The target is a DUF1697 domain-containing protein from Alphaproteobacteria, or possibly one domain of it. Its binding site spans helices, strands and loops, mixing nonpolar patches with positively charged side chains.

Target sequence: MTTYVALLYSVVLPLGRRLAMAELRAMAQGLGLHDPRTVGATGNLTFDSDKASISELEENLEAAFNVRFGKHVAIIVRNADAWRRLLRANPFRAEATADPQRVAVRVMRSPIPKGGENALARYISDERIAVAGGDLWIHFTGDPARSRLLSALGAGRLKGVGTLRNTNTLRRIGDAVTSARSSRADQK

Starting minibinder, 65 residues: SNLSPEEKVDELDQFLIEQSEKLKKHPELEEKITKGFESEAGKLGFPPDVKYELVEFFKAELAKQ

Co-folded model of the target and the binder:
């Protein structure tokens, strides 16, 4: 039994309705995933499963989401070990400690190929970027809500399926993963 | 209902993915799809200058497809 993190690409359903996290947990329960939990309201799901295949988990979650909610949404899955490696790879750790909302990662389904982030170079103003562990890390010195770099990402300027989270959210997911593992250990 | 800037950007990227595939099959819908993107960015609450830039990026991306 392994703990997994699933990141939804969108929580906005047809007709503009926002996905309720209880509905997301119910979908996971219907798939036979164990102890589904959500972190915040932005589509961060943790669960336990005996399945080892990340691609099968992603496919099953995406298919169930489409059947249940009438919309295809990309869902990126990492196991607990991969999640911890993501957190450790952060090249902006000092900045994230100072202000976790100013550091974000685009969590990629497949690693960014060498040089792939060069497509973003013309959209950088005061941001810093780095590829670490195949994911795109961003440090914002200005207001993220006004970032031309984020606008470029929202307009498809970096190829590949990926979803954005700031380091405050990453920490909360990490805490949830640790709590789930402690609960299993205590039940023995 | 207050999405972070990152979450708003993901919502628009999802919209672009969906509509790009539709546009490949139905190129006559380009104007409707572009207006849909602008409306979606407005509903998400992007500031007007950011919304303008997003729409211009979207149009440029569609023109390449």
């Amino acid at each position: 039994m392994t703990t997994y993190v699933a990141l939804l690409y969108s929580v906005v359903l047809p007709l503009g309705r926002r996905l309720a996290m209880a509905e997301l947990r119910a979908m996971a329960q219907g798939l036979g995933l164990h102890d589904p939990r959500t972190v915040g309201a932005t589509g961060n799901l943790t669960f336990d499963s005996d399945k080892a295949s990340i691609s099968e988990l992603e496919e099953n979650l995406e298919a169930a989401f489409n059947v249940r909610f009438g919309k295809h949404v990309a869902i990126i899955v990492r196991n607990a070990d991969a999640w911890r490696r993501l957190l450790r790879a952060n090249p902006f750790r000092a900045e994230a400690t100072a202000d976790p909302q100013r550091v974000a990662v685009r969590v990629m389904r497949s690693p960014i190929p060498k040089g792939g982030e060069n497509a973003l170079a013309r959209y950088i103003s005061d941001e810093r970027i780095a590829v670490a562990g195949g994911d795109l890390w961003i440090h914002f010195t200005g207001d993220p809500a006004r970032s031309r770099l984020l606008s470029a990402l929202g307009a498809g300027r970096l190829k590949g399926v990926g979803t954005l989270r700031n380091t405050n959210t990453l920490r909360r997911i990490g805490d949830a993963v640790t709590s789930a593992r402690s609960s299993r250990a205590d039940q023995k | 209902s207050n999405l972070s800037p990152e979450e708003k950007v993901d919502e628009l990227d999802q919209f672009l993915i969906e509509q790009s595939e539709k546009l490949k099959k139905h190129p006559e819908l380009e104007e409707k799809i572009t207006k849909g993107f602008e409306s979606e960015a407005g509903k998400l609450g992007f500031p007007p200058d950011v919304k303008y830039e997003l729409v211009e990026f979207f149009k440029a991306e569609l023109a390449k497809q």

The binder's first helix lies across target Tyr9, Arg106 and the strand from Thr163 to Arg165, while its third helix faces target Tyr123 and the stretch from Arg146 to Lys159. Structures and outcomes are computed rather than measured, with binding changes reflecting how a model scores each variant's interface. Each variant is built on and compared with the best so far, called the working design.

## Positions 11 and 60

What happens with the replacements E11K and A60E? The prediction hardly moves, and neither is kept. In the first helix, binder Lys11 still touches target Val12 but loses the glutamate's hydrogen bonds to Ser10 and the Val11 backbone. In the third, binder Glu60 gains a salt bridge to target Arg157. The effects may cancel, or both may be small.

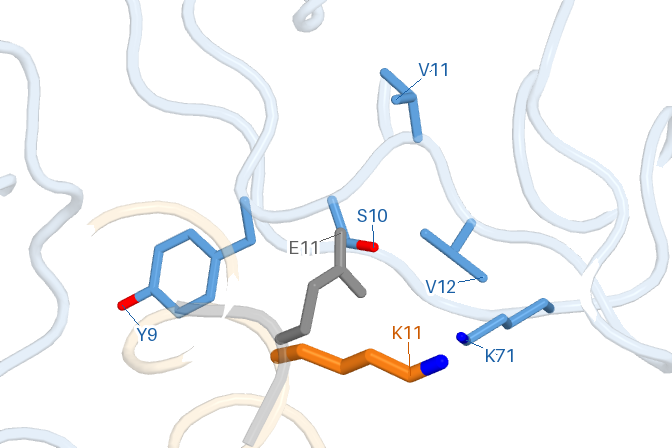
E11K beside target Ser10, Val11 and Val12, with the old side chain gray, the new one orange and target residues blue. Here and below, any dashes link polar atoms that lie close in one sampled model; the text follows the consensus of the predictions, so the two can differ.

## Positions 1 and 64

Do S1D and K64R, at the binder's two ends, make a difference? The score stays about level, so the working design stands. Binder Asp1 forms a salt bridge with target Arg18, where serine had no lasting contact. Binder Arg64, like the lysine before it, holds a positive charge near target Arg157.

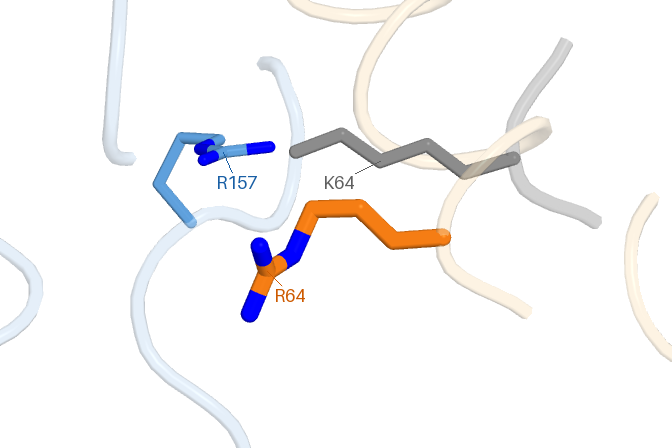
K64R next to target Arg157.

## Positions 16 and 57

How does L16Y fare with F57I? The pair is predicted to stabilize the complex greatly, and both are carried forward. In the first helix, binder Tyr16 keeps leucine's contact with target Ala155, reaches Gly156 and hydrogen-bonds to Lys159, which a leucine side chain cannot do. In the third, binder Ile57 meets target Tyr123, Ser151, Ala152 and Ala155, as phenylalanine did. Binder Glu11 also gains a salt bridge to target Lys71. Tyrosine's added reach is a plausible contributor, but this variant cannot separate the replacements.

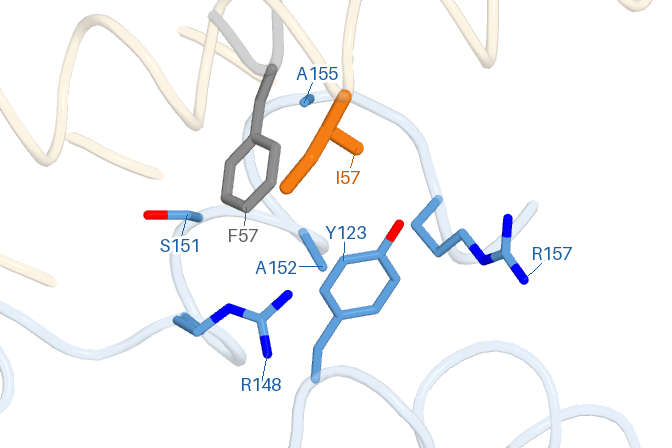
F57I among target Tyr123, Ser151, Ala152 and Ala155.

## Positions 5 and 54

What follows from P5K and L54V? The variant falls far behind in the prediction and is dropped. Binder Pro5 had rested against target Pro144 and Ala145, and binder Leu54 against target Ser151. The variant cannot be placed reliably, so its contacts are unknown. A charge beside a nonpolar patch or a shorter side chain in the third helix could be responsible.

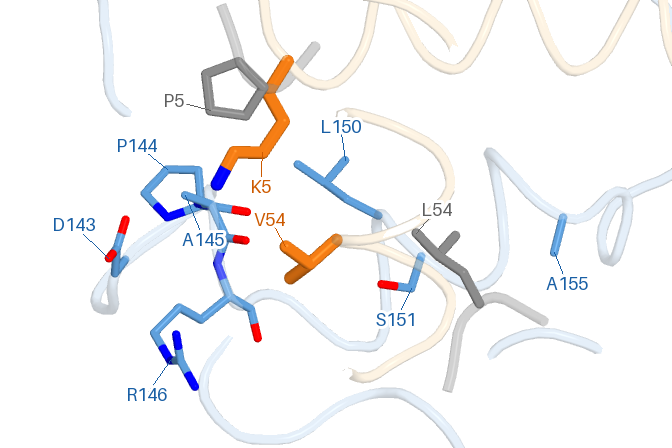
P5K and L54V laid onto the earlier design's pose, near target Pro144, Ala145 and Ser151.

## Position 40

Does E40L, in the binder's second helix, matter? It comes out ahead in the prediction and joins the working design. Neither glutamate nor leucine makes lasting contact with the target here, so the contacts do not explain the gain. An effect on the binder's own fold is possible.

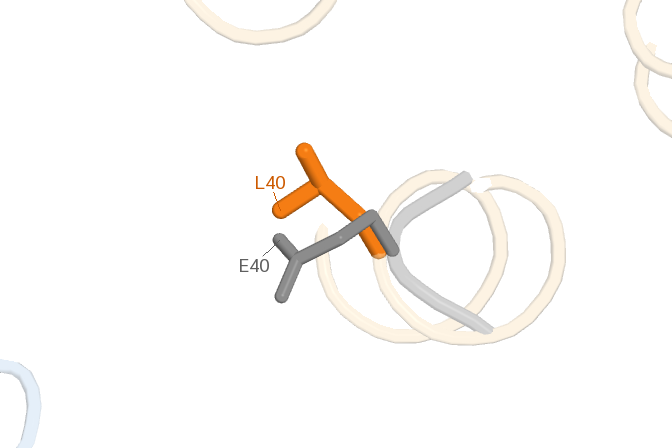
E40L, with no target residue close enough to draw.

## Positions 53 and 57

What do E53A and I57V do in the third helix? They are predicted to destabilize the complex and are left out. Binder Ala53 loses the glutamate's packing and salt bridge with target Arg148. Binder Val57 still reaches target Tyr123 and Ala155, but no longer Ala152. Both side chains shrink, so either may leave this surface less well covered.

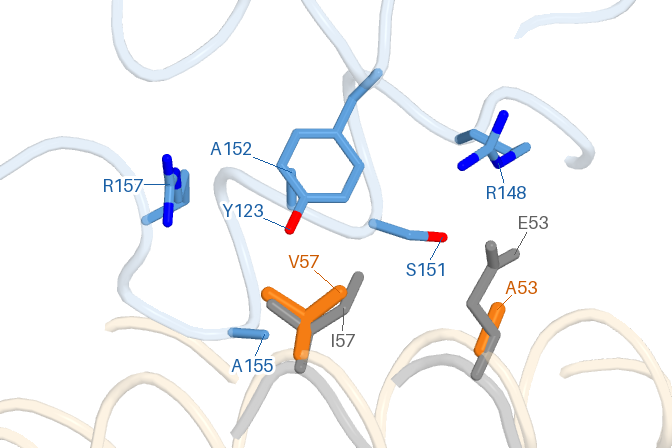
I57V and E53A facing target Tyr123, Arg148, Ala152 and Ala155.

## Positions 13 and 57

Where does D13N with I57L rank? It roughly ties with the working design, which is retained. Binder Asn13 keeps the hydrogen bond to target Tyr9, trades the Arg106 salt bridge for a hydrogen bond, and adds a bond to the Leu153 backbone. A neutral polar group may therefore suffice here. Binder Leu57 stays on target Tyr123 but exchanges Ala152 and Ala155 for Ser151.

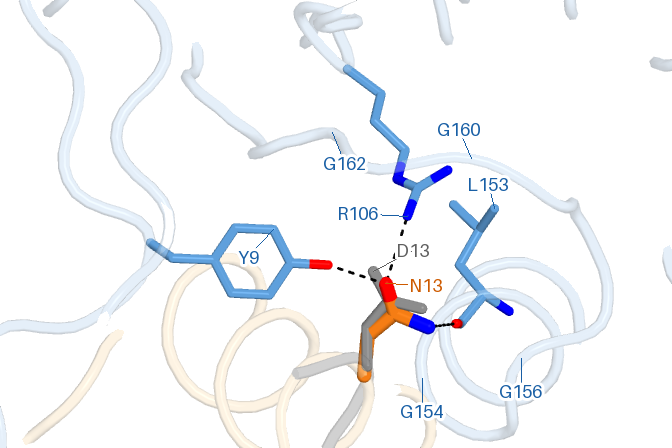
D13N with target Tyr9, Arg106, Leu153 and Gly154.

## Positions 10 and 16

How does the complex respond to D10W and Y16L? This variant is far inferior by the score and is set aside. Binder Trp10 lies against target Thr42, Leu164 and Arg165 and retains hydrogen bonds to Thr163 and the Leu164 backbone, but lacks aspartate's salt bridge to Arg165. Binder Leu16 gives up target Gly156 and Lys159, and binder Asp13 loses its bonds to target Tyr9 and Gly154. Either replacement could account for the drop.

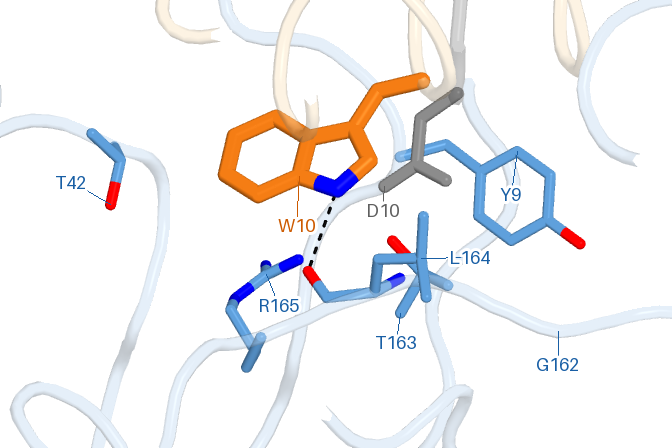
D10W beside target Thr42, Thr163, Leu164 and Arg165.

## Positions 14 and 57

What if Q14T accompanies I57L? The pair comes out behind in the prediction and is not kept. Binder Thr14 still touches target Tyr9 but loses glutamine's hydrogen bond to the His72 backbone. Binder Leu57 again shifts to target Ser151 while holding Tyr123. Since that was tolerated alongside D13N, threonine's shorter reach is the likelier cause.

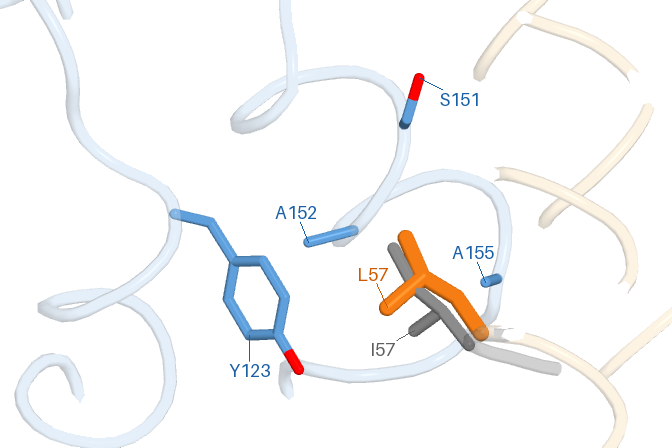
I57L near target Tyr123, Ser151, Ala152 and Ala155.

## Positions 7 and 9

What is the effect of E7Y and V9M in the first helix? They are predicted to destabilize the complex severely, and both are discarded. Binder Glu7 had touched target Thr42, while binder Val9 nestled among target Leu150, Leu153 and Leu164. No dependable arrangement emerges for the variant, so crowding by the larger side chains is only a guess.

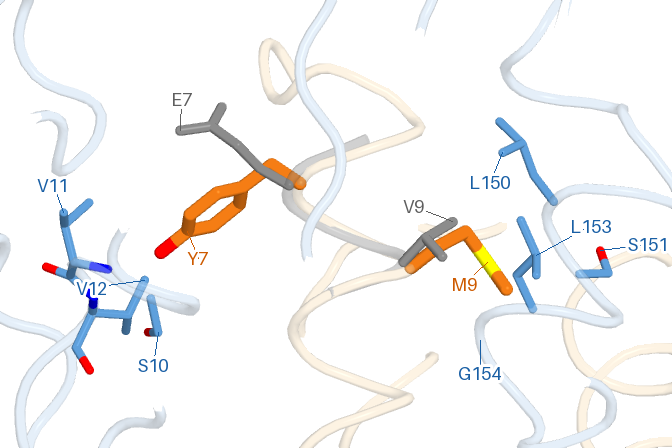
V9M and E7Y laid onto the earlier design's pose, near target Val12, Leu150 and Leu153.

## Positions 13 and 53

How do D13S and E53V compare with the working design? They land far behind in the prediction and are dropped. The binder sits differently: its Ser13 bonds to the backbone of target Ala145, replacing aspartate's links to Tyr9, Arg106 and Gly154. Binder Val53 meets target Leu164 instead of Arg148. Removing these polar anchors together may leave too little to hold the earlier orientation.

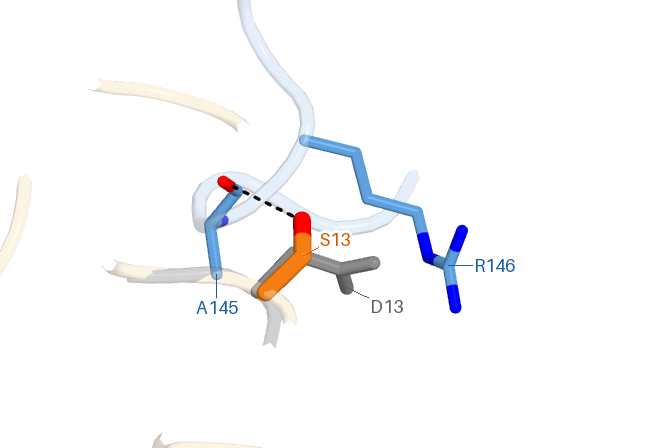
D13S near target Ala145 and Arg146, with the old binder laid onto the variant's pose.

## Position 52

Does Y52K, in the third helix, shift the prediction? It leaves the score essentially unchanged and is not adopted. Neither side chain engages the target consistently, which may be why such different chemistry is tolerated.

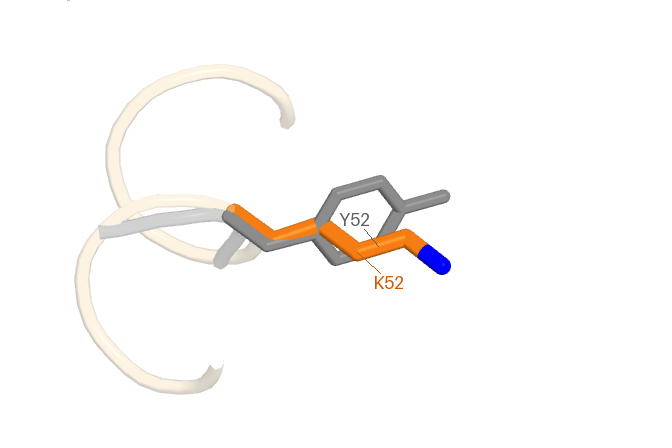
Y52K, with no target residue within drawing distance.

## Position 53

What about E53Y alone? It comes out about even, so the working design keeps glutamate. Binder Tyr53 loses the salt bridge to target Arg148 but still lies against that residue, and adds contacts with Tyr123 and Ser151. Broader packing seems able to stand in for charge pairing, an option the smaller alanine and valine probably lacked.

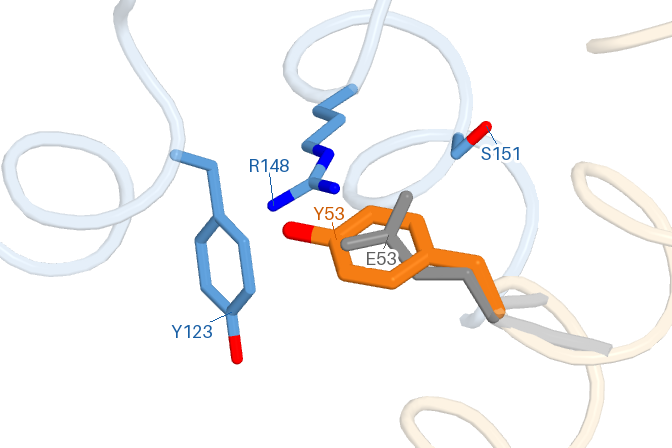
E53Y against target Tyr123, Arg148 and Ser151.

## Position 10

How does D10T fare by itself? It is predicted to destabilize the complex greatly and is rejected. Binder Asp10 had hydrogen-bonded to target Thr163 and the Leu164 backbone and paired with Arg165, whereas threonine merely touches target Tyr9. Tryptophan also lacked the salt bridge, suggesting that this target strand favors a compact, negatively charged partner.

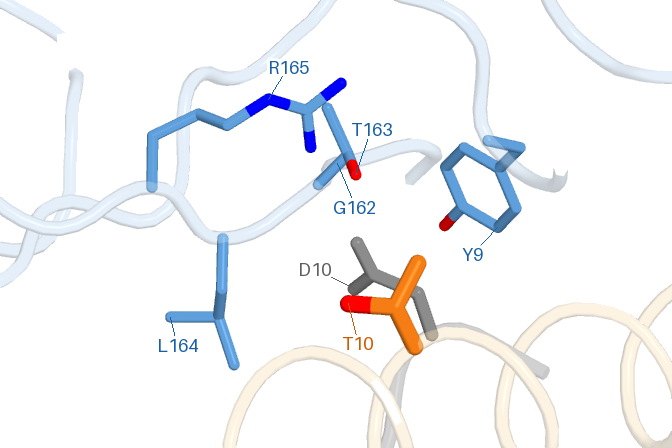
D10T near target Tyr9, Thr163, Leu164 and Arg165.

## Leucines at 16 and 57

What comes of pairing Y16L with I57L? The result is much inferior by the score, and neither is retained. Binder Leu16 keeps only target Ala155, losing Gly156 and the Lys159 hydrogen bond. Binder Leu57 leaves target Ala152 but adds Ser151 and Arg157, bonding to the latter through its own backbone. Given the earlier tie with I57L present, losing the tyrosine is the more probable explanation.

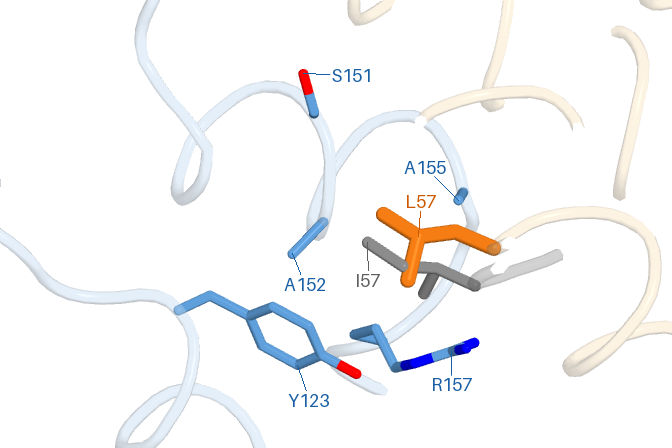
I57L among target Tyr123, Ser151, Ala155 and Arg157.

## Leucine at 16, methionine at 57

And if Y16L is paired with I57M? This variant also trails far behind in the prediction, leaving the working design unchanged. Binder Met57 keeps isoleucine's partners and adds target Ser151 and, through its own backbone, a hydrogen bond to Arg157. Binder Leu16 again reaches only target Ala155. Every variant carrying Y16L drops sharply, which points to the tyrosine, although it is never changed alone.

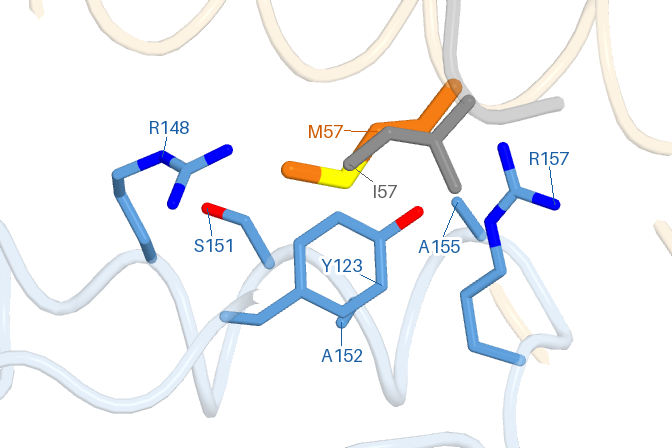
I57M with target Tyr123, Ser151, Ala152, Ala155 and Arg157.

## Positions 5 and 46

What do P5W and F46Y do together? They are superior by the score, and both are kept. Where binder Pro5 touched target Pro144 and Ala145, Trp5 spreads across target Ala104, Phe140, Pro144 and Leu150. In a binder loop, Tyr46 only grazes target Ala145, where phenylalanine had no lasting contact. Binder Glu6 gains a hydrogen bond to target Asn166, while binder Val9 loses target Leu150. Covering a nonpolar patch with a large ring is a plausible reason for the gain, though F46Y may contribute.

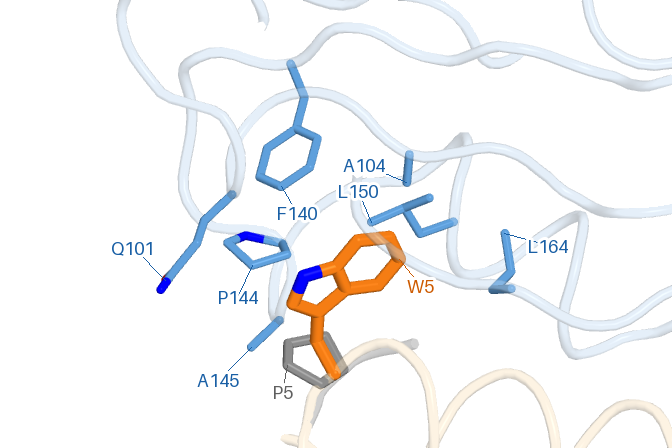
P5W among target Ala104, Phe140, Pro144 and Leu150.

## What the predictions favor

The best design carries P5W, L16Y, E40L, F46Y and F57I. It comes out far ahead of the start in the prediction, with a confidently modelled interface.

Its sequence: SNLSWEEKVDELDQFYIEQSEKLKKHPELEEKITKGFESLAGKLGYPPDVKYELVEIFKAELAKQ

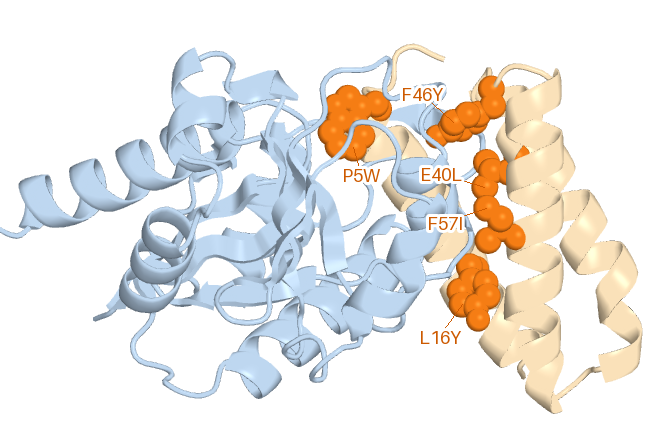
The whole final complex, with the target pale blue, the binder pale orange and side chains that differ from the start as orange spheres.

The predictions favor a first helix that combines polar anchors with nonpolar packing. The clearest case is binder Asp10, paired with target Arg165 and bonded to its strand. Evidence from combined replacements supports aspartate or asparagine at binder position 13 for target Tyr9 and Arg106, glutamine at 14, and tyrosine at 16 to reach target Lys159. Near the start of that helix, the best design sets its Trp5 and Val9 against nonpolar target surface.

In the binder's third helix, the predictions favor glutamate or tyrosine at 53 beside target Arg148, and a hydrophobic side chain such as isoleucine at 57 against target Tyr123. Away from the interface, they prefer leucine to glutamate at binder position 40, for reasons the contacts do not show.

They argue against threonine at binder position 10, a return to leucine at 16, and the paired trimming of 53 with either 13 or 57. Q14T with I57L also ranks lower, while P5K with L54V and E7Y with V9M leave no reliably predicted complex.